# Editing a nanobody against ThiI

The starting design is a 121-residue nanobody modelled against ThiI, a thiamine biosynthesis protein from Gammaproteobacteria.

Target sequence: MKQKDNYITQQLEVIRSFGINDVILDIRTPDEQEESPLLLKNIVMQHLPFYKLSSHFATLDQSKCYLLYCTNGVMSRLQVLYLREQGFNNVKTYYIYD

Starting design: QVQLVESGGGLVQAGGSLRLSCAASGYTSSILVYGWFRQAPGKEREGVAAMQWDNGLSLYADSVKGRFTISRDKGKNTVYLQMDSLKPEDTATYYCAAWYRITPDTAAKQWGQGTQVTVSS

Numbering is sequential along each chain, not by an antibody scheme. The binder's CDR2 lies along a target helix, with L57 and L59 covering target R77, L78, L81 and Y82. Binder L32, V33 and W99 meet a hydrophobic patch of target F50, M75 and L78, while CDR3 also rests against target Y51. Binder D62, D105 and K109 form salt bridges with target R77, K52 and E32, respectively.

All structures here, and all gains, losses and ties in binding, are computed estimates rather than measurements. Each variant edits the best binder so far, called the template.

## The loops around target F50, Y51 and D31

The first variant combines P to V at position 104 with A to D at position 107. The proline grazes target Y51 and K52, and the alanine rests on Y51. Swapped into the template, the pair is predicted to impair binding severely. No reliable pose emerges. A charge may be unwelcome against the aromatic ring, or the loop may need proline's stiffness.

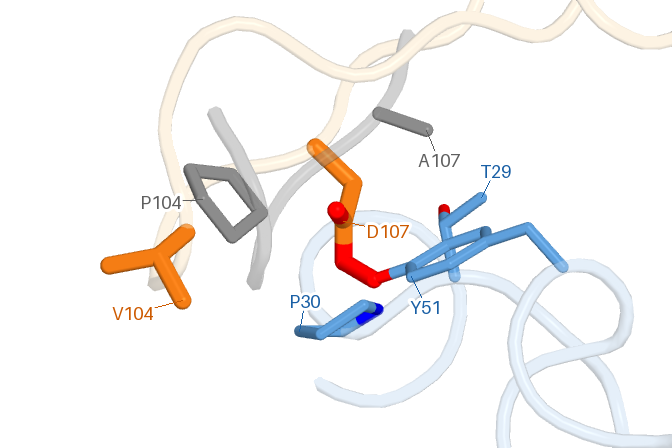
The edits at positions 104 and 107 near target T29, P30 and Y51, with old side chains gray, new ones orange and target residues blue. Each close-up shows one of several predicted models, with close polar atoms joined by dashes; the text goes by what most predictions agree on, which may be fewer bonds.

Next comes R to I at position 101, where the arginine hydrogen-bonds to the backbone of target Y51. The computed outcome is a less stable complex. The binder's placement becomes uncertain, but a short, branched side chain plausibly lacks the reach to engage Y51.

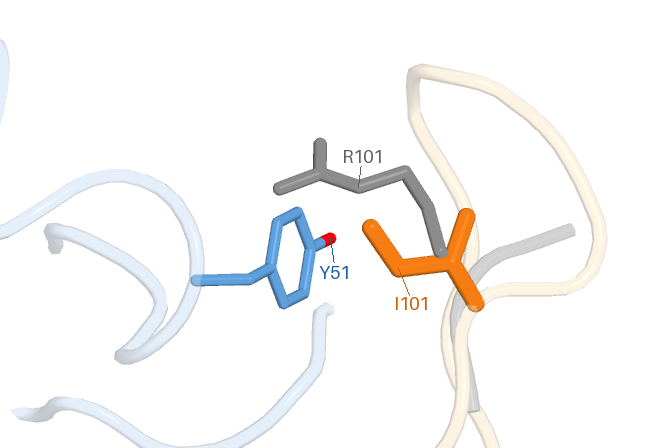
R to I at position 101, beside target Y51.

L to K at position 32 replaces a CDR1 leucine that lies against target F50. With this edit, the binder is expected to bind far less avidly. There is no dependable pose to inspect, though a charged amine is probably a poor substitute for leucine at this hydrophobic patch.

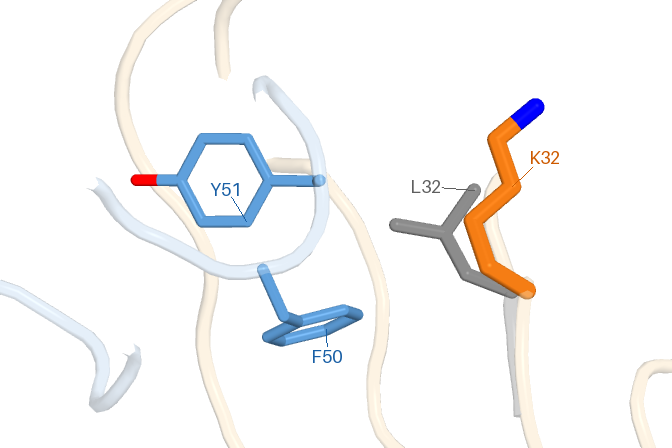
L to K at position 32, laid onto the template's pose near target F50 and Y51.

D to Y at position 105 comes with T to V at position 106. The aspartate has a backbone hydrogen bond to target Y51 and a salt bridge to K52, while the threonine only brushes Y51. In the template, these edits impair predicted binding. The pose is unresolved, and tyrosine's bulk is one possible cause among several.

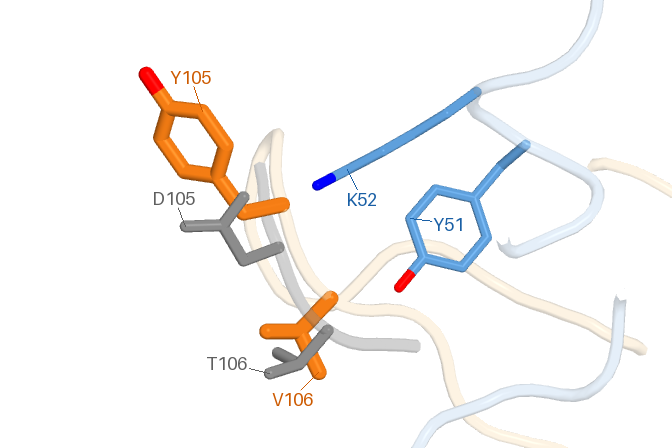
The edits at positions 105 and 106, beside target Y51 and K52.

A to K at position 108 alters a CDR3 residue with no consistent target contact. The modelled outcome is a more stable complex, and this variant becomes the template. The pose shifts and the lysine forms a salt bridge with target D31, suggesting that positive charge suits this acidic edge.

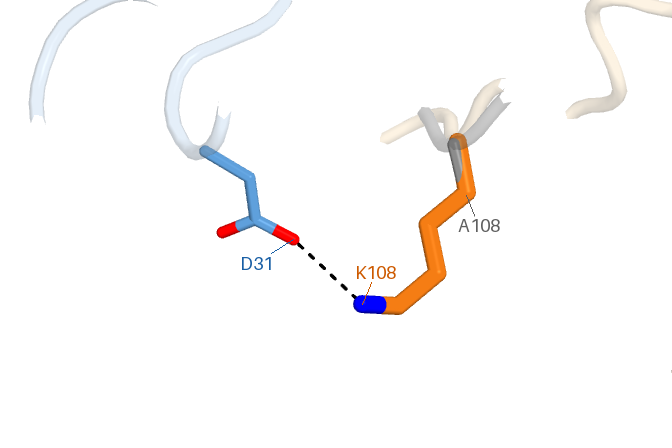
A to K at position 108 near target D31, with the old binder laid onto the new pose.

## CDR2 along the helix, CDR3 beside target Y51

Q to M at position 52 replaces a glutamine that hydrogen-bonds to target Q79. With this edit, the binder is predicted to bind much as before, so the template stays. Methionine lies against target L78 and Y82, apparently trading a polar contact for hydrophobic packing of similar worth.

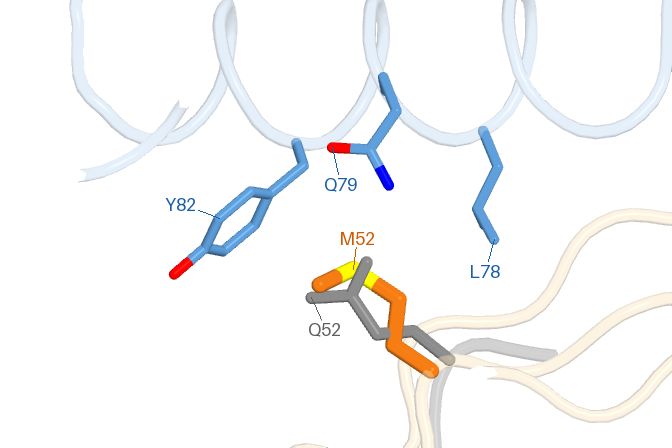
Q to M at position 52, among target L78, Q79 and Y82.

Another variant pairs L to A at position 59 with D to N at position 105. The leucine covers target R77, L78 and L81, and the aspartate still engages target Y51 and K52. Introduced into the template, the pair greatly boosts predicted binding, and both edits are carried forward.

Alanine still touches R77 and L78, while asparagine keeps the backbone bond to Y51 but not the salt bridge. The pose shifts: binder R45 gains a backbone hydrogen bond to target N72, and binder A50 and Q52 meet target V74 and Y82, respectively. Binder Q52 and R101 lose their hydrogen bonds. A smaller residue at 59 may let the binder settle better against the helix, although neither edit is tested alone.

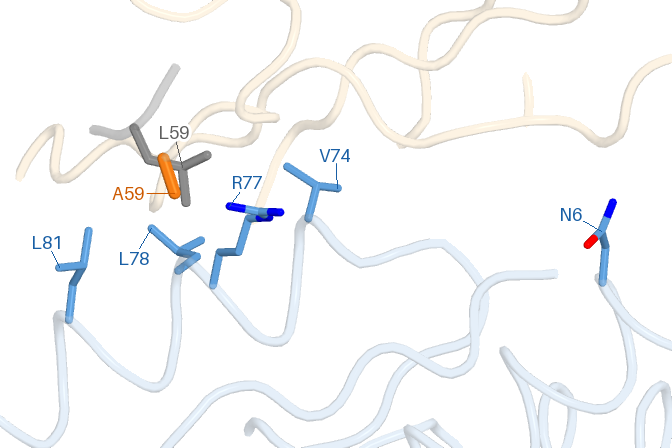
L to A at position 59, near target V74, R77, L78 and L81.

L to I at position 57, A to Q at position 59 and K to Y at position 108 arrive together. The leucine spans target L78, L81, Y82 and E85, the alanine meets R77 and L78, and the lysine now only skims D31. The predicted outcome is a strongly destabilized complex. No trustworthy pose remains, so crowding along the helix and loss of the positive charge are only candidate explanations.

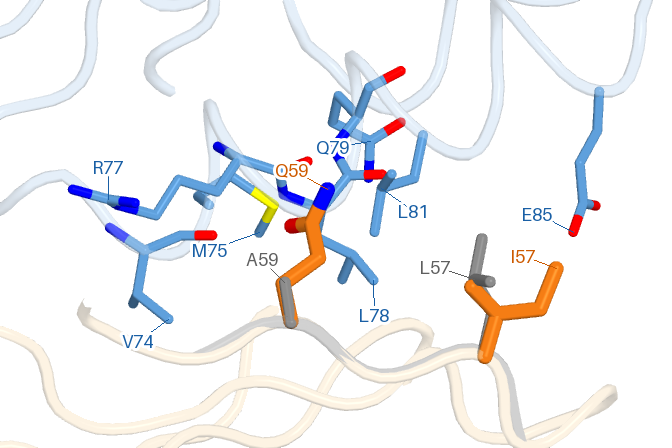
The edits at positions 57 and 59, laid onto the template's pose near target R77, L78, L81 and E85.

Within CDR3, a variant makes N to S at position 105, A to S at position 107 and K to A at position 108. The first two residues contact target Y51, and the lysine lies at the fringe of target D31. With these edits, the binder is expected to bind far less avidly. Both serines preserve the Y51 contacts and only the faint touch on D31 disappears, so the contacts do not explain a loss this large.

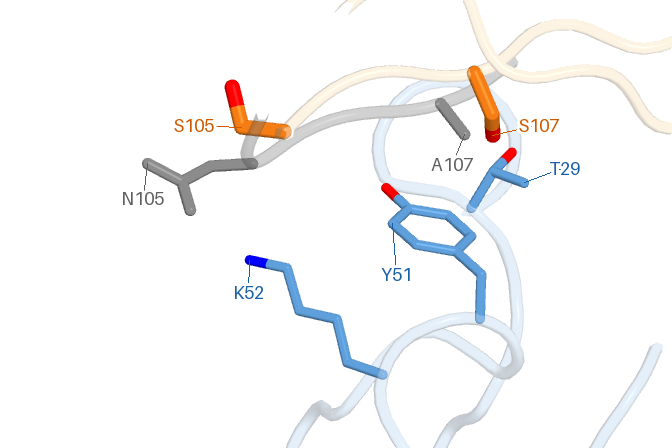
The edits at positions 105 and 107, near target T29, Y51 and K52.

Q to M at position 52 returns, alongside R to W at position 101 and T to R at position 106. The glutamine rests on target Y82, while the other two scarcely reach target Y51. Swapped into the template, the trio boosts predicted binding, and all three are kept. Methionine meets L78 and Y82, tryptophan lies against Y51, and arginine forms a salt bridge with target D31, though binder N105 loses its backbone bond. Since methionine alone makes little difference in the earlier variant, the CDR3 edits are the likelier contributors.

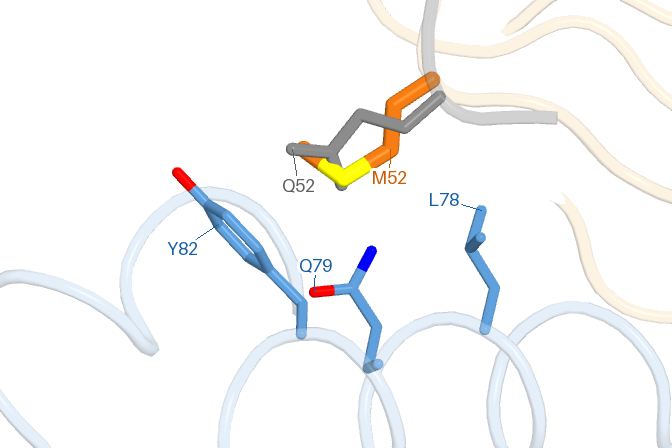
Q to M at position 52, beside target L78, Q79 and Y82.

## The hydrophobic surface around target V74, M75 and L78

A to I at position 59 enlarges the residue facing target R77 and L78. The computed outcome is a destabilized complex. Isoleucine adds contact with target V74, but hydrogen bonds from binder G47 to target N72 and from binder W99 to target E32 disappear. This single edit supports the idea that bulk here keeps other parts of the binder from seating.

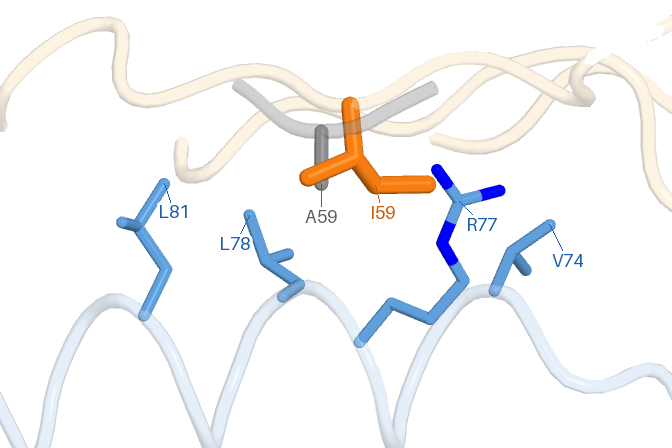
A to I at position 59, among target V74, R77, L78 and L81.

The next variant has V to I at position 33, W to F at position 99 and A to S at position 107. The valine touches target F50, M75 and L78, the tryptophan touches F50 and M75 and bonds to E32, and the alanine meets Y51. With these edits, the binder is predicted to bind much less avidly. It cannot be placed with confidence. Phenylalanine lacks tryptophan's hydrogen-bonding ring nitrogen, which may matter, but the other edits could share the blame.

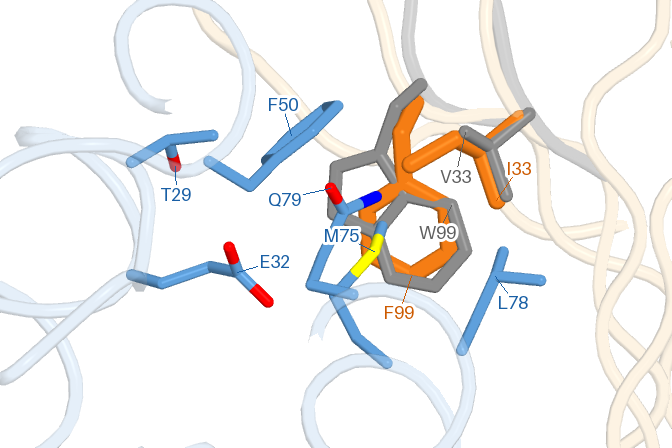
The edits at positions 33 and 99, laid onto the template's pose near target E32, F50, M75 and L78.

In CDR2, A to M at position 50 joins M to Y at position 52 and L to I at position 57. The alanine contacts target V74, the methionine L78 and Y82, and the leucine the helix face from L78 to E85. Placed in the template, the set impairs modelled binding. The new methionine reaches target M75 and the tyrosine bonds to Q79, but isoleucine gives up L78. Binder V33 also loses target M75, and binder F37 loses target N72 and V74, as though the added bulk props the surfaces apart.

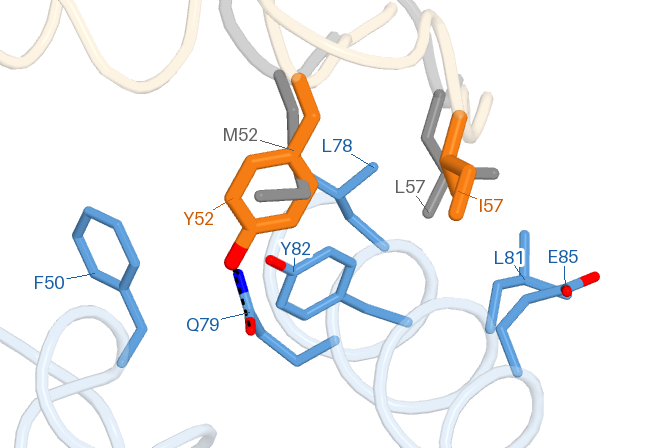
The edits at positions 52 and 57, near target L78, Q79, L81, Y82 and E85.

V to I at position 33 is now combined with M to Q at position 52 and W to R at position 101. The valine sits on the hydrophobic patch, the methionine on target L78 and Y82, and the tryptophan on target Y51. The predicted outcome is a less stable complex. Isoleucine keeps valine's partners and glutamine bonds to target Q79, but arginine hardly reaches Y51. Binder N105 picks up target Y51 and K52, while binder W99 loses its bond to target E32. The lost aromatic packing or the larger residue at 33 could be responsible.

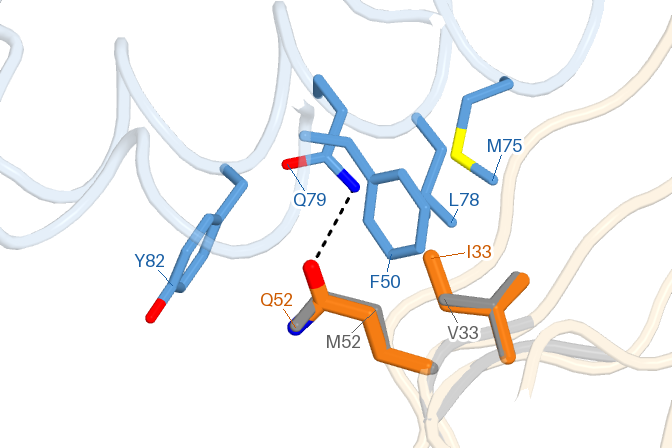
The edits at positions 33 and 52, near target F50, M75, L78, Q79 and Y82.

M to Y at position 51 changes a binder residue in only glancing contact with target L78. With this edit, the binder is expected to bind about as before, and the template is retained. The tyrosine is just as peripheral, which probably explains the tie, although binder A50 gains contact with L78.

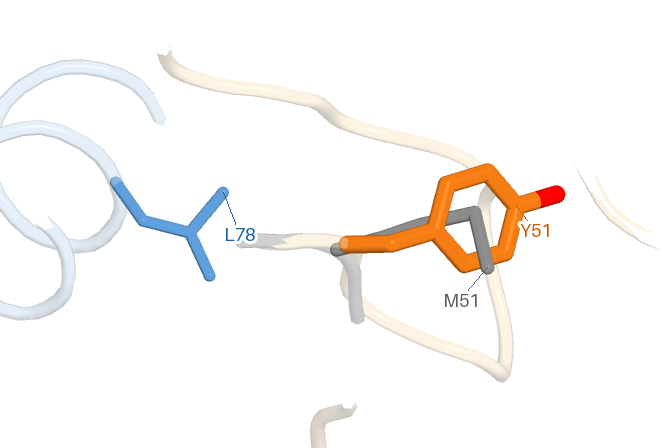
M to Y at binder position 51, near target L78.

A to V at position 50 and A to I at position 107 enlarge residues that touch target V74 and Y51, respectively. Swapped into the template, they impair predicted binding. Valine adds target L78 and isoleucine adds target F50, yet binder V33 and F37 each lose a packing partner, and binder G47 loses its backbone bond to target N72. Local gains again seem to cost contacts elsewhere.

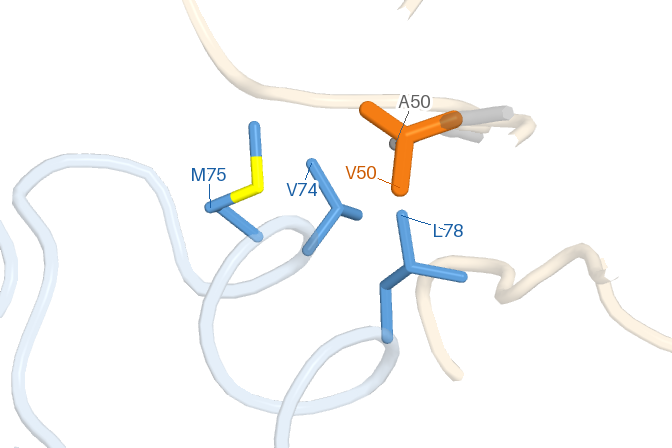
A to V at position 50, beside target V74, M75 and L78.

## Around target Y82 and D31

M to W at position 52 puts a large ring where methionine meets target L78 and Y82. The computed outcome is essentially unchanged stability, so methionine stays. Tryptophan keeps both partners and adds target F50 and Q79. This site appears to have room for bulk without rewarding it.

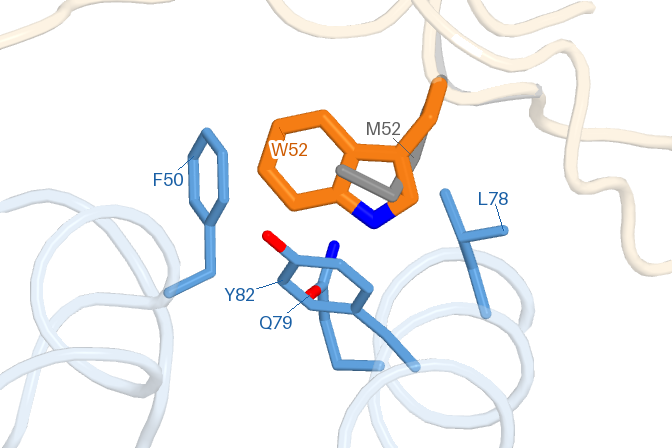
M to W at position 52, among target F50, L78, Q79 and Y82.

M to Q at position 52 is tried with S to K at position 58 and R to I at position 106. The methionine lies on target L78 and Y82, the serine grazes L78 and L81, and the arginine pairs with D31. With these edits, the binder is predicted to bind about as avidly as the template, which is retained. Glutamine adds a bond to target Q79, lysine stays peripheral, and isoleucine exchanges the salt bridge for contact with target P30. Binder K109 gains a backbone bond to D31, while binder L57 loses target E85. These changes may roughly cancel.

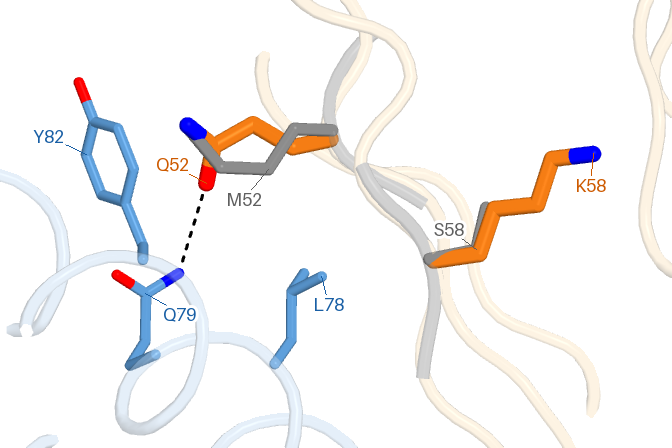
The edits at positions 52 and 58, near target L78, Q79 and Y82.

## The interface as a whole

The best design carries M52, A59, W101, N105, R106 and K108. Its interface is modelled with confidence, and it is predicted to bind far better than the starting design.

Final design: QVQLVESGGGLVQAGGSLRLSCAASGYTSSILVYGWFRQAPGKEREGVAAMMWDNGLSAYADSVKGRFTISRDKGKNTVYLQMDSLKPEDTATYYCAAWYWITPNRAKKQWGQGTQVTVSS

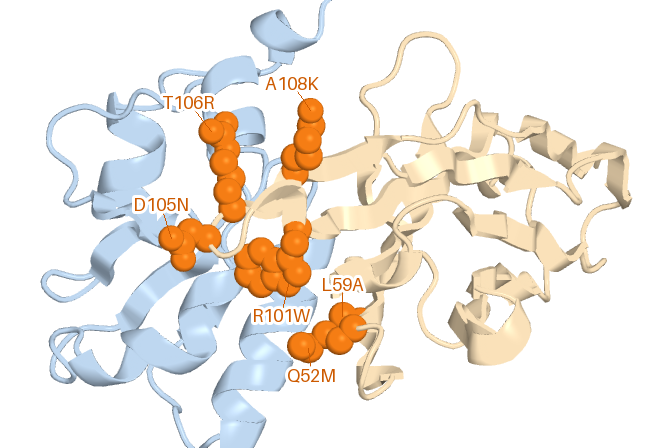
The final complex, with the target pale blue, the binder pale orange and side chains that differ from the start as orange spheres.

The predictions favor a hydrophobic center, with binder L32, V33 and W99 over target F50, M75 and L78, and binder L57 along the helix. Small residues suit the nearby positions: alanine at 59 has the clearest support, while alanine at 50 and 107 is suggested only by combined edits. Keeping these small appears to preserve the contacts of binder F37 and G47 around target N72 and V74. Position 52 is permissive, accepting glutamine, methionine or tryptophan.

Around that center, the favored design sets a large aromatic residue at 101 against target Y51 and a neutral asparagine at 105. It pairs binder D62 with target R77 and offers positive charge to target D31 and E32 from positions 106, 108 and 109, though the salt bridge at 106 seems replaceable. The predictions argue against lysine at 32, isoleucine at 101 and probably a polar residue at 107. They also discourage extra bulk at close-fitting positions, where one new contact can cost several others.